Side-chain substitutions in a nanobody against Activator of photopigment and puc expression

The target was Activator of photopigment and puc expression from Phyllobacteriaceae, possibly a single domain of it: MYDQSLGVIRNLRSLPNWCAAKGTTLPDIRLTYVSTLRPVVAETDIRDLVAKAAEFNSAHGITGVLAVDGNRVCQILEGPETVVSALFKSIQHDQRHHTVVMLERRGIEKSGFESWGMVRQKMIDIVQHALTS

The starting nanobody, numbered sequentially along its chain, was: EVQLVESGGGVVQPGGSLRLSCVASRILFDFDIMAWYRQTPGNQRDWLATILPGGVTRYADSVKGRFTVSRDNAKNTVYLQMNSLRPEDTALYYCRDFMRDYWGQGTLVTVSS

All structures and binding outcomes described here were computed, and none was measured.

Trial 1 made the substitution P53N in the binder's CDR2, where the proline rested against target S90. P53N left the nanobody a weaker predicted binder. The variant could not be placed on the target with confidence, so its contacts were unknown. Proline restricts the backbone, and a flexible, polar asparagine may have loosened the loop.

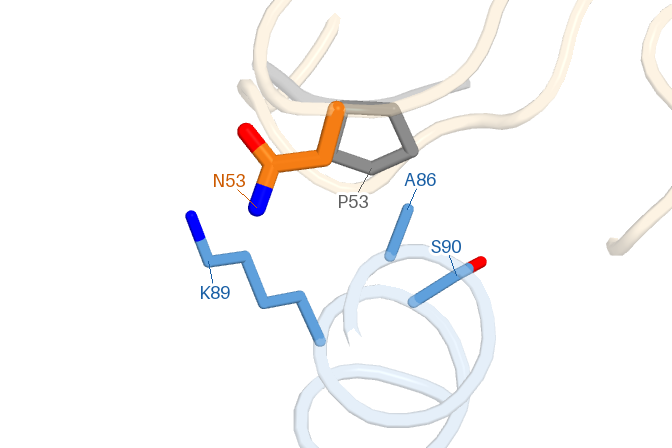
P53N laid onto the parent's pose near target A86, K89 and S90, with the old side chain gray, the new one orange and target residues blue. Only one of the repeated predictions is pictured each time, with dashes for its possible hydrogen bonds; the description keeps to bonds found in a majority of the models.

Trial 2 tested F31L in CDR1. The phenylalanine lay against target H93, and its backbone formed a hydrogen bond to target S90. With F31L, predicted binding went down. No reliable binding geometry emerged, but leucine is still hydrophobic, which suggested that the flat ring mattered beside the target's histidine.

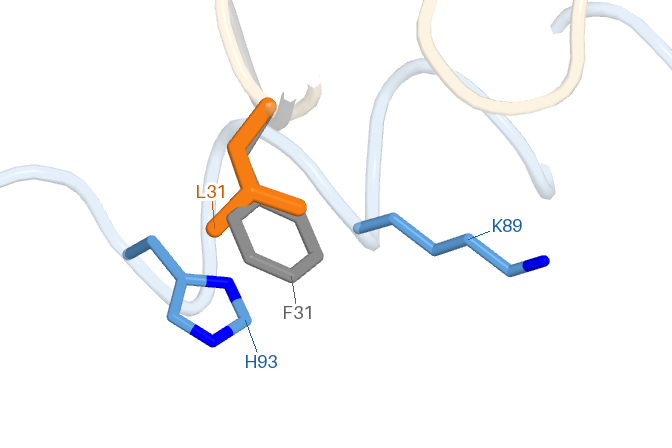
F31L with target K89 and H93.

Trial 3 replaced the same ring beside target H93 with a carboxylate, through F31D. Of the parent (still the starting design) and the F31D variant, the better predicted binder was the parent. The aspartate's contacts could not be assigned. A short, charged side chain probably covered less of the target and would have been costly to strip of water.

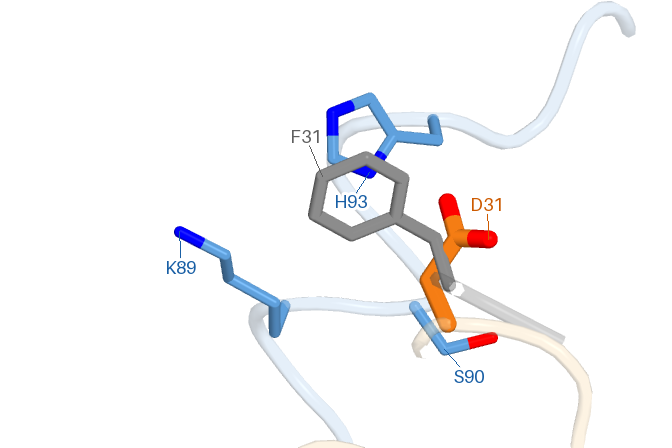
F31D with target K89, S90 and H93.

Trial 4 introduced L52Y in CDR2, where the leucine nestled among target F56, A86 and L87. L52Y made the nanobody a weaker binder in the prediction, and the variant's position was uncertain. This nonpolar patch on the target's helices may have had too little room for tyrosine, or no partner for its hydroxyl.

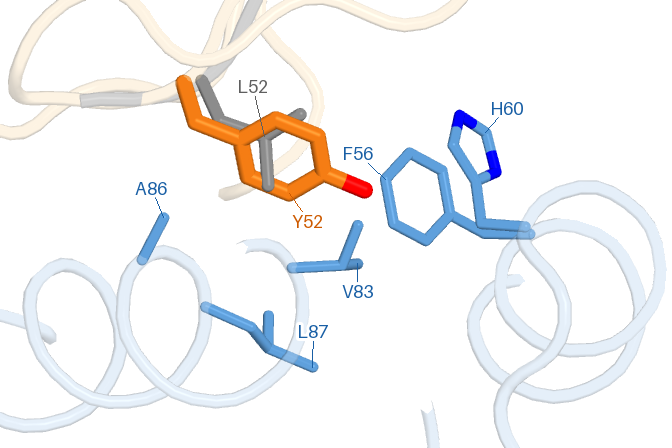
L52Y with target F56, H60, V83, A86 and L87.

Trial 5 moved to CDR3 with F98L, changing a ring that touched target E55 and F56. Predicted binding fell. The complex was too uncertain to show new contacts, although the loss of an aromatic contact with target F56 was a plausible cause.

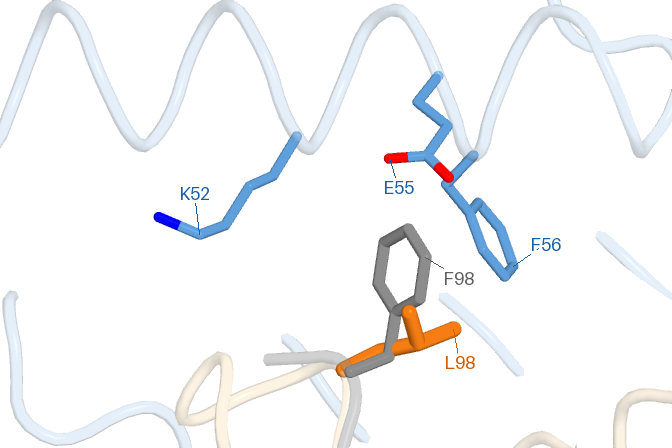
F98L laid onto the parent's pose, with target K52, E55 and F56.

Trial 6 tested D101M, also in CDR3. The aspartate lay against target K52 and formed a salt bridge with it. Between parent and variant, the prediction favored the parent. The methionine could not be located reliably. Being uncharged, it could not have kept the salt bridge, and its greater length may also have fitted poorly.

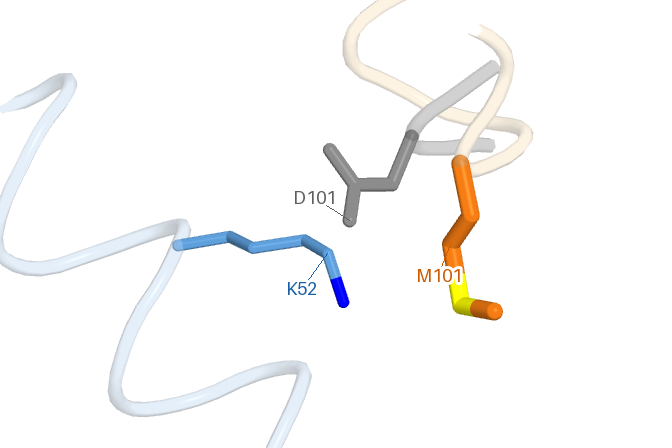
D101M laid onto the parent's pose, with target K52.

Trial 7 made L28H in CDR1, at a leucine that only grazed target Q95. L28H left the nanobody a stronger predicted binder, and this variant became the parent. The histidine had no consistent contact with the target, but binder F31 now reached target K89, and binder R58 reached target V83. The benefit was therefore probably indirect, perhaps a small shift in how the loops sat.

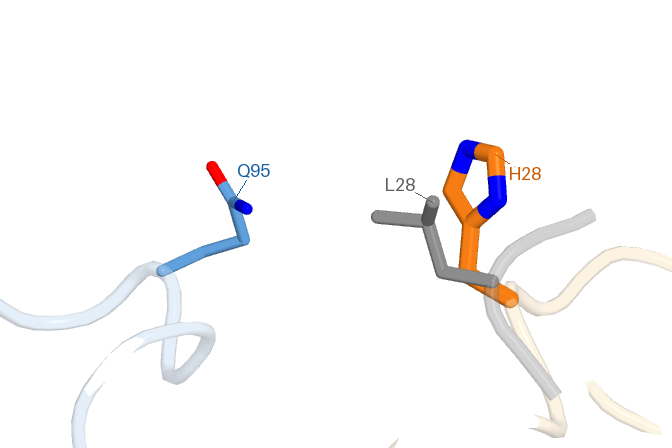
L28H with target Q95.

Trial 8 combined F31Y and F98V. Binder F31 touched target K89 and H93 and kept its backbone hydrogen bond to S90, while binder F98 met target E55 and F56. With the pair, predicted binding dropped sharply, and no dependable arrangement was found. Losing the ring at position 98 was a reasonable suspect given F98L, but the two substitutions were not tested separately.

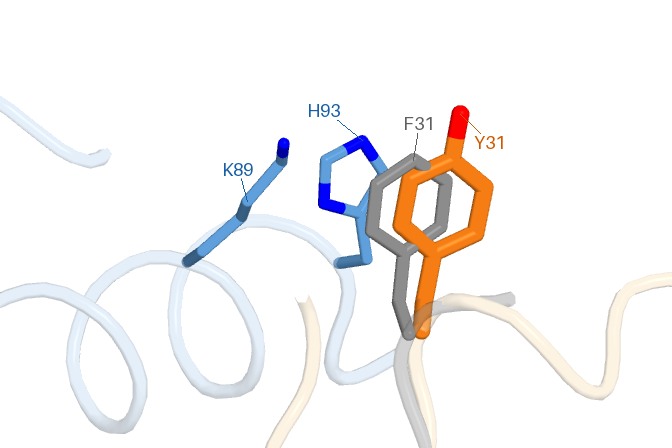
F31Y laid onto the parent's pose, with target K89 and H93.

Trial 9 tested P53I, at a proline that in this parent contacted target K89 and S90. Of the two designs, the parent was expected to bind better. Where the isoleucine sat remained unclear. Since a polar and a nonpolar replacement had both lost ground, proline's compact shape or backbone constraint seemed more important than polarity.

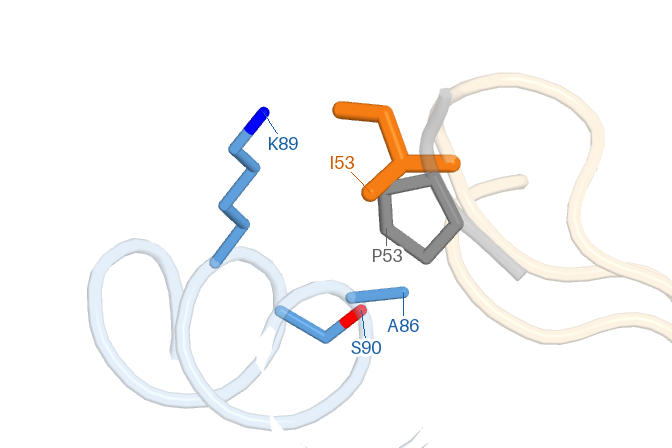
P53I with target A86, K89 and S90.

Trial 10 paired I33V in CDR1 with M99W in CDR3. The isoleucine touched target F56 and S90, and the methionine touched only target A53. The pair left the nanobody about as good a predicted binder as before, and the parent was kept. W99 spread across target L49, K52, A53, F56 and L87, and binder F98 gained target K52. However, V33 kept only target F56, and the contacts of binder F31 with target K89 and binder R58 with target V83 disappeared. Gains and losses may have cancelled.

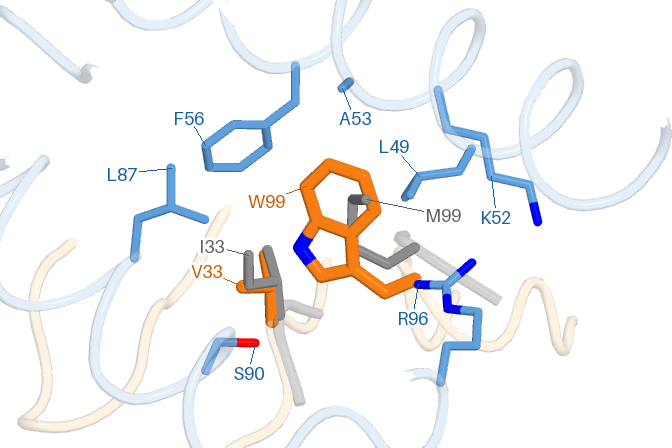
M99W and I33V with target L49, K52, A53, F56, L87, S90 and R96.

Trial 11 combined F29S in CDR1 with M99F. Binder F29 had no persistent target contact, and M99 again touched only target A53. With these substitutions, predicted binding went up, and both were carried forward. S29 made no steady contact either, whereas F99 lay against target L49, K52, A53 and F56, and binder P53 gained target A86. A ring covering this largely nonpolar patch was the likelier explanation, although an indirect contribution from F29S could not be excluded.

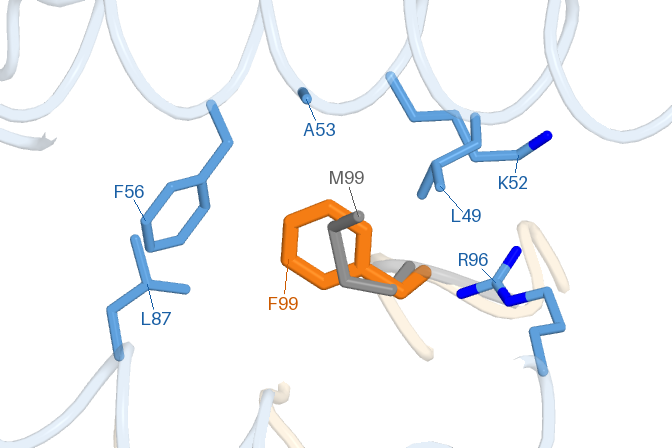
M99F with target L49, K52, A53, F56, L87 and R96.

Trial 12 tested F31W, at the residue that touched target K89 and H93 and bonded through its backbone to S90. Of the parent and the F31W variant, the better predicted binder was the variant, which became the new parent. Tryptophan kept all those contacts and added a hydrogen bond to target H93. Its indole offers both a flat face and an NH donor, a combination that probably suited the histidine.

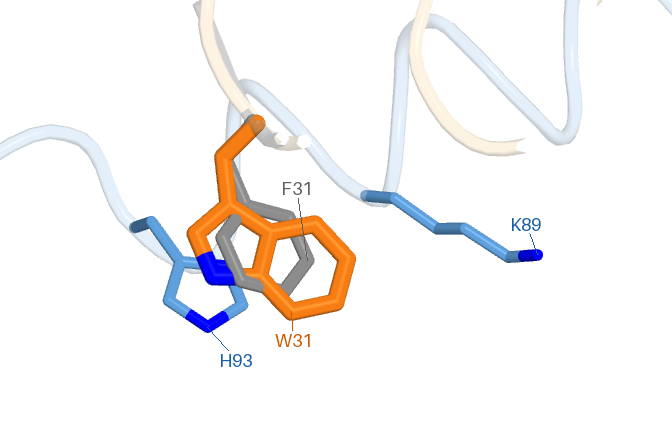
F31W with target K89 and H93.

Trial 13 made W31H, exchanging the indole beside target K89 and H93 for a smaller ring. W31H left the nanobody a roughly equal predicted binder, so W31 stayed. Histidine lost the contact with target K89, but still lay against H93 and kept the hydrogen bonds to S90 and H93. This suggested that a ring able to hydrogen-bond mattered more than sheer size.

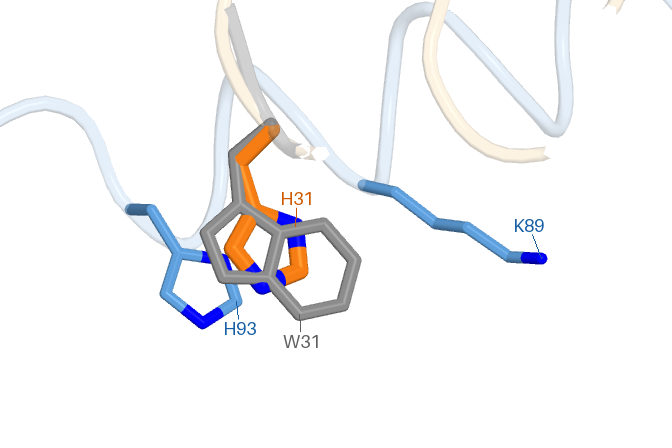
W31H with target K89 and H93.

Trial 14 combined L52V and F98Y. The leucine contacted target F56, A86 and L87, and the phenylalanine contacted target K52, E55 and F56. Predicted binding fell steeply, and the variant had no trustworthy placement. Valine may have been too short to fill its patch, or the tyrosine hydroxyl may have crowded the target helix, but neither effect was isolated.

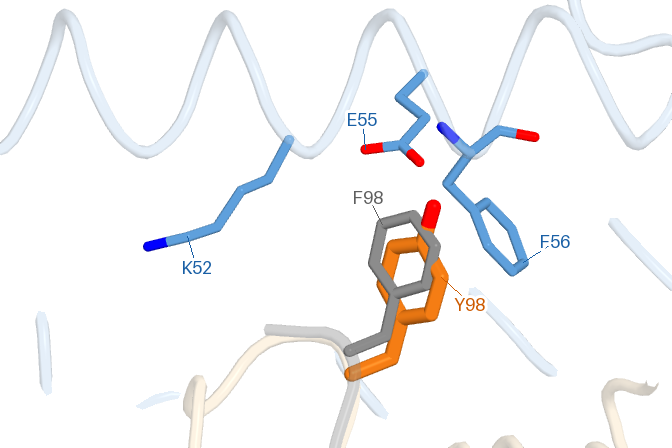
F98Y with target K52, E55 and F56.

Trial 15 tested D101E. In this parent the aspartate touched target K52, though without the earlier salt bridge. Of the two designs, the parent was by far the better predicted binder. Glutamate kept the charge and still touched target K52, so the contacts did not explain the large loss.

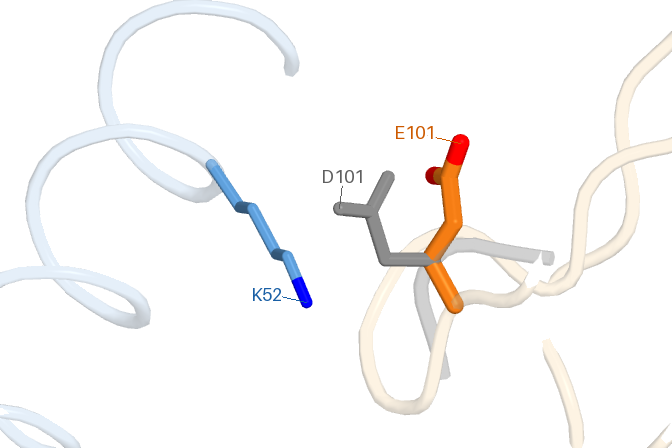
D101E with target K52.

Trial 16 paired W31L with F99L. Binder W31 engaged target K89, S90 and H93, while binder F99 by now covered target L49, K52, A53, F56 and L87. The pair left the nanobody a much weaker predicted binder, with no clear position on the target. Removing both rings probably weakened two separate patches, in line with the earlier F31L result, though the share of each substitution was unknown.

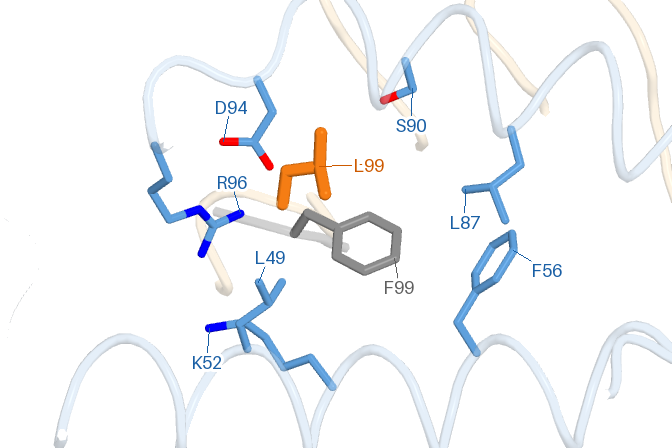
F99L laid onto the parent's pose, with target residues including L49, K52, F56 and L87.

The best design came from trial 12 and carried L28H, F29S, F31W and M99F. It was predicted to bind far better than the starting nanobody, with moderate confidence in its modelled interface.

Its sequence was: EVQLVESGGGVVQPGGSLRLSCVASRIHSDWDIMAWYRQTPGNQRDWLATILPGGVTRYADSVKGRFTVSRDNAKNTVYLQMNSLRPEDTALYYCRDFFRDYWGQGTLVTVSS

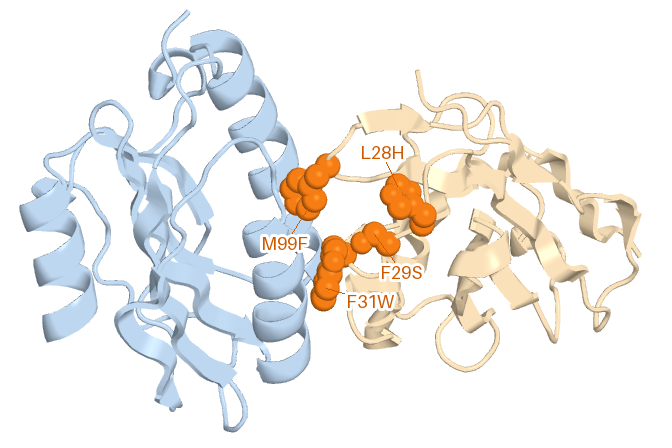
The whole final complex, with the target pale blue, the binder pale orange and the side chains that differ from the start as orange spheres.

Overall, the predictions favored a nonpolar core around target F56, supplied by binder I33, L52, F98 and F99. Leucine was preferred at position 52 and phenylalanine at 98, while a ring at 99 reached much more of the target than methionine did. At binder position 31 they favored a ring that could also hydrogen-bond to target H93, either tryptophan or histidine. They also favored proline at 53, aspartate at 101 beside target K52, and histidine over leucine at 28, just outside the interface.

Polar contacts bordered this core in the model: binder Y37 and R96 bonded to target E55, and binder T50 and R58 to target H60. These positions were never varied, so their importance remained untested. The changes the predictions disfavored were removing the ring at 31 or 98, putting tyrosine at 52, replacing P53 with asparagine or isoleucine, and lengthening D101, even with its charge preserved. L52V with F98Y, and W31L with F99L, were strongly disfavored as pairs.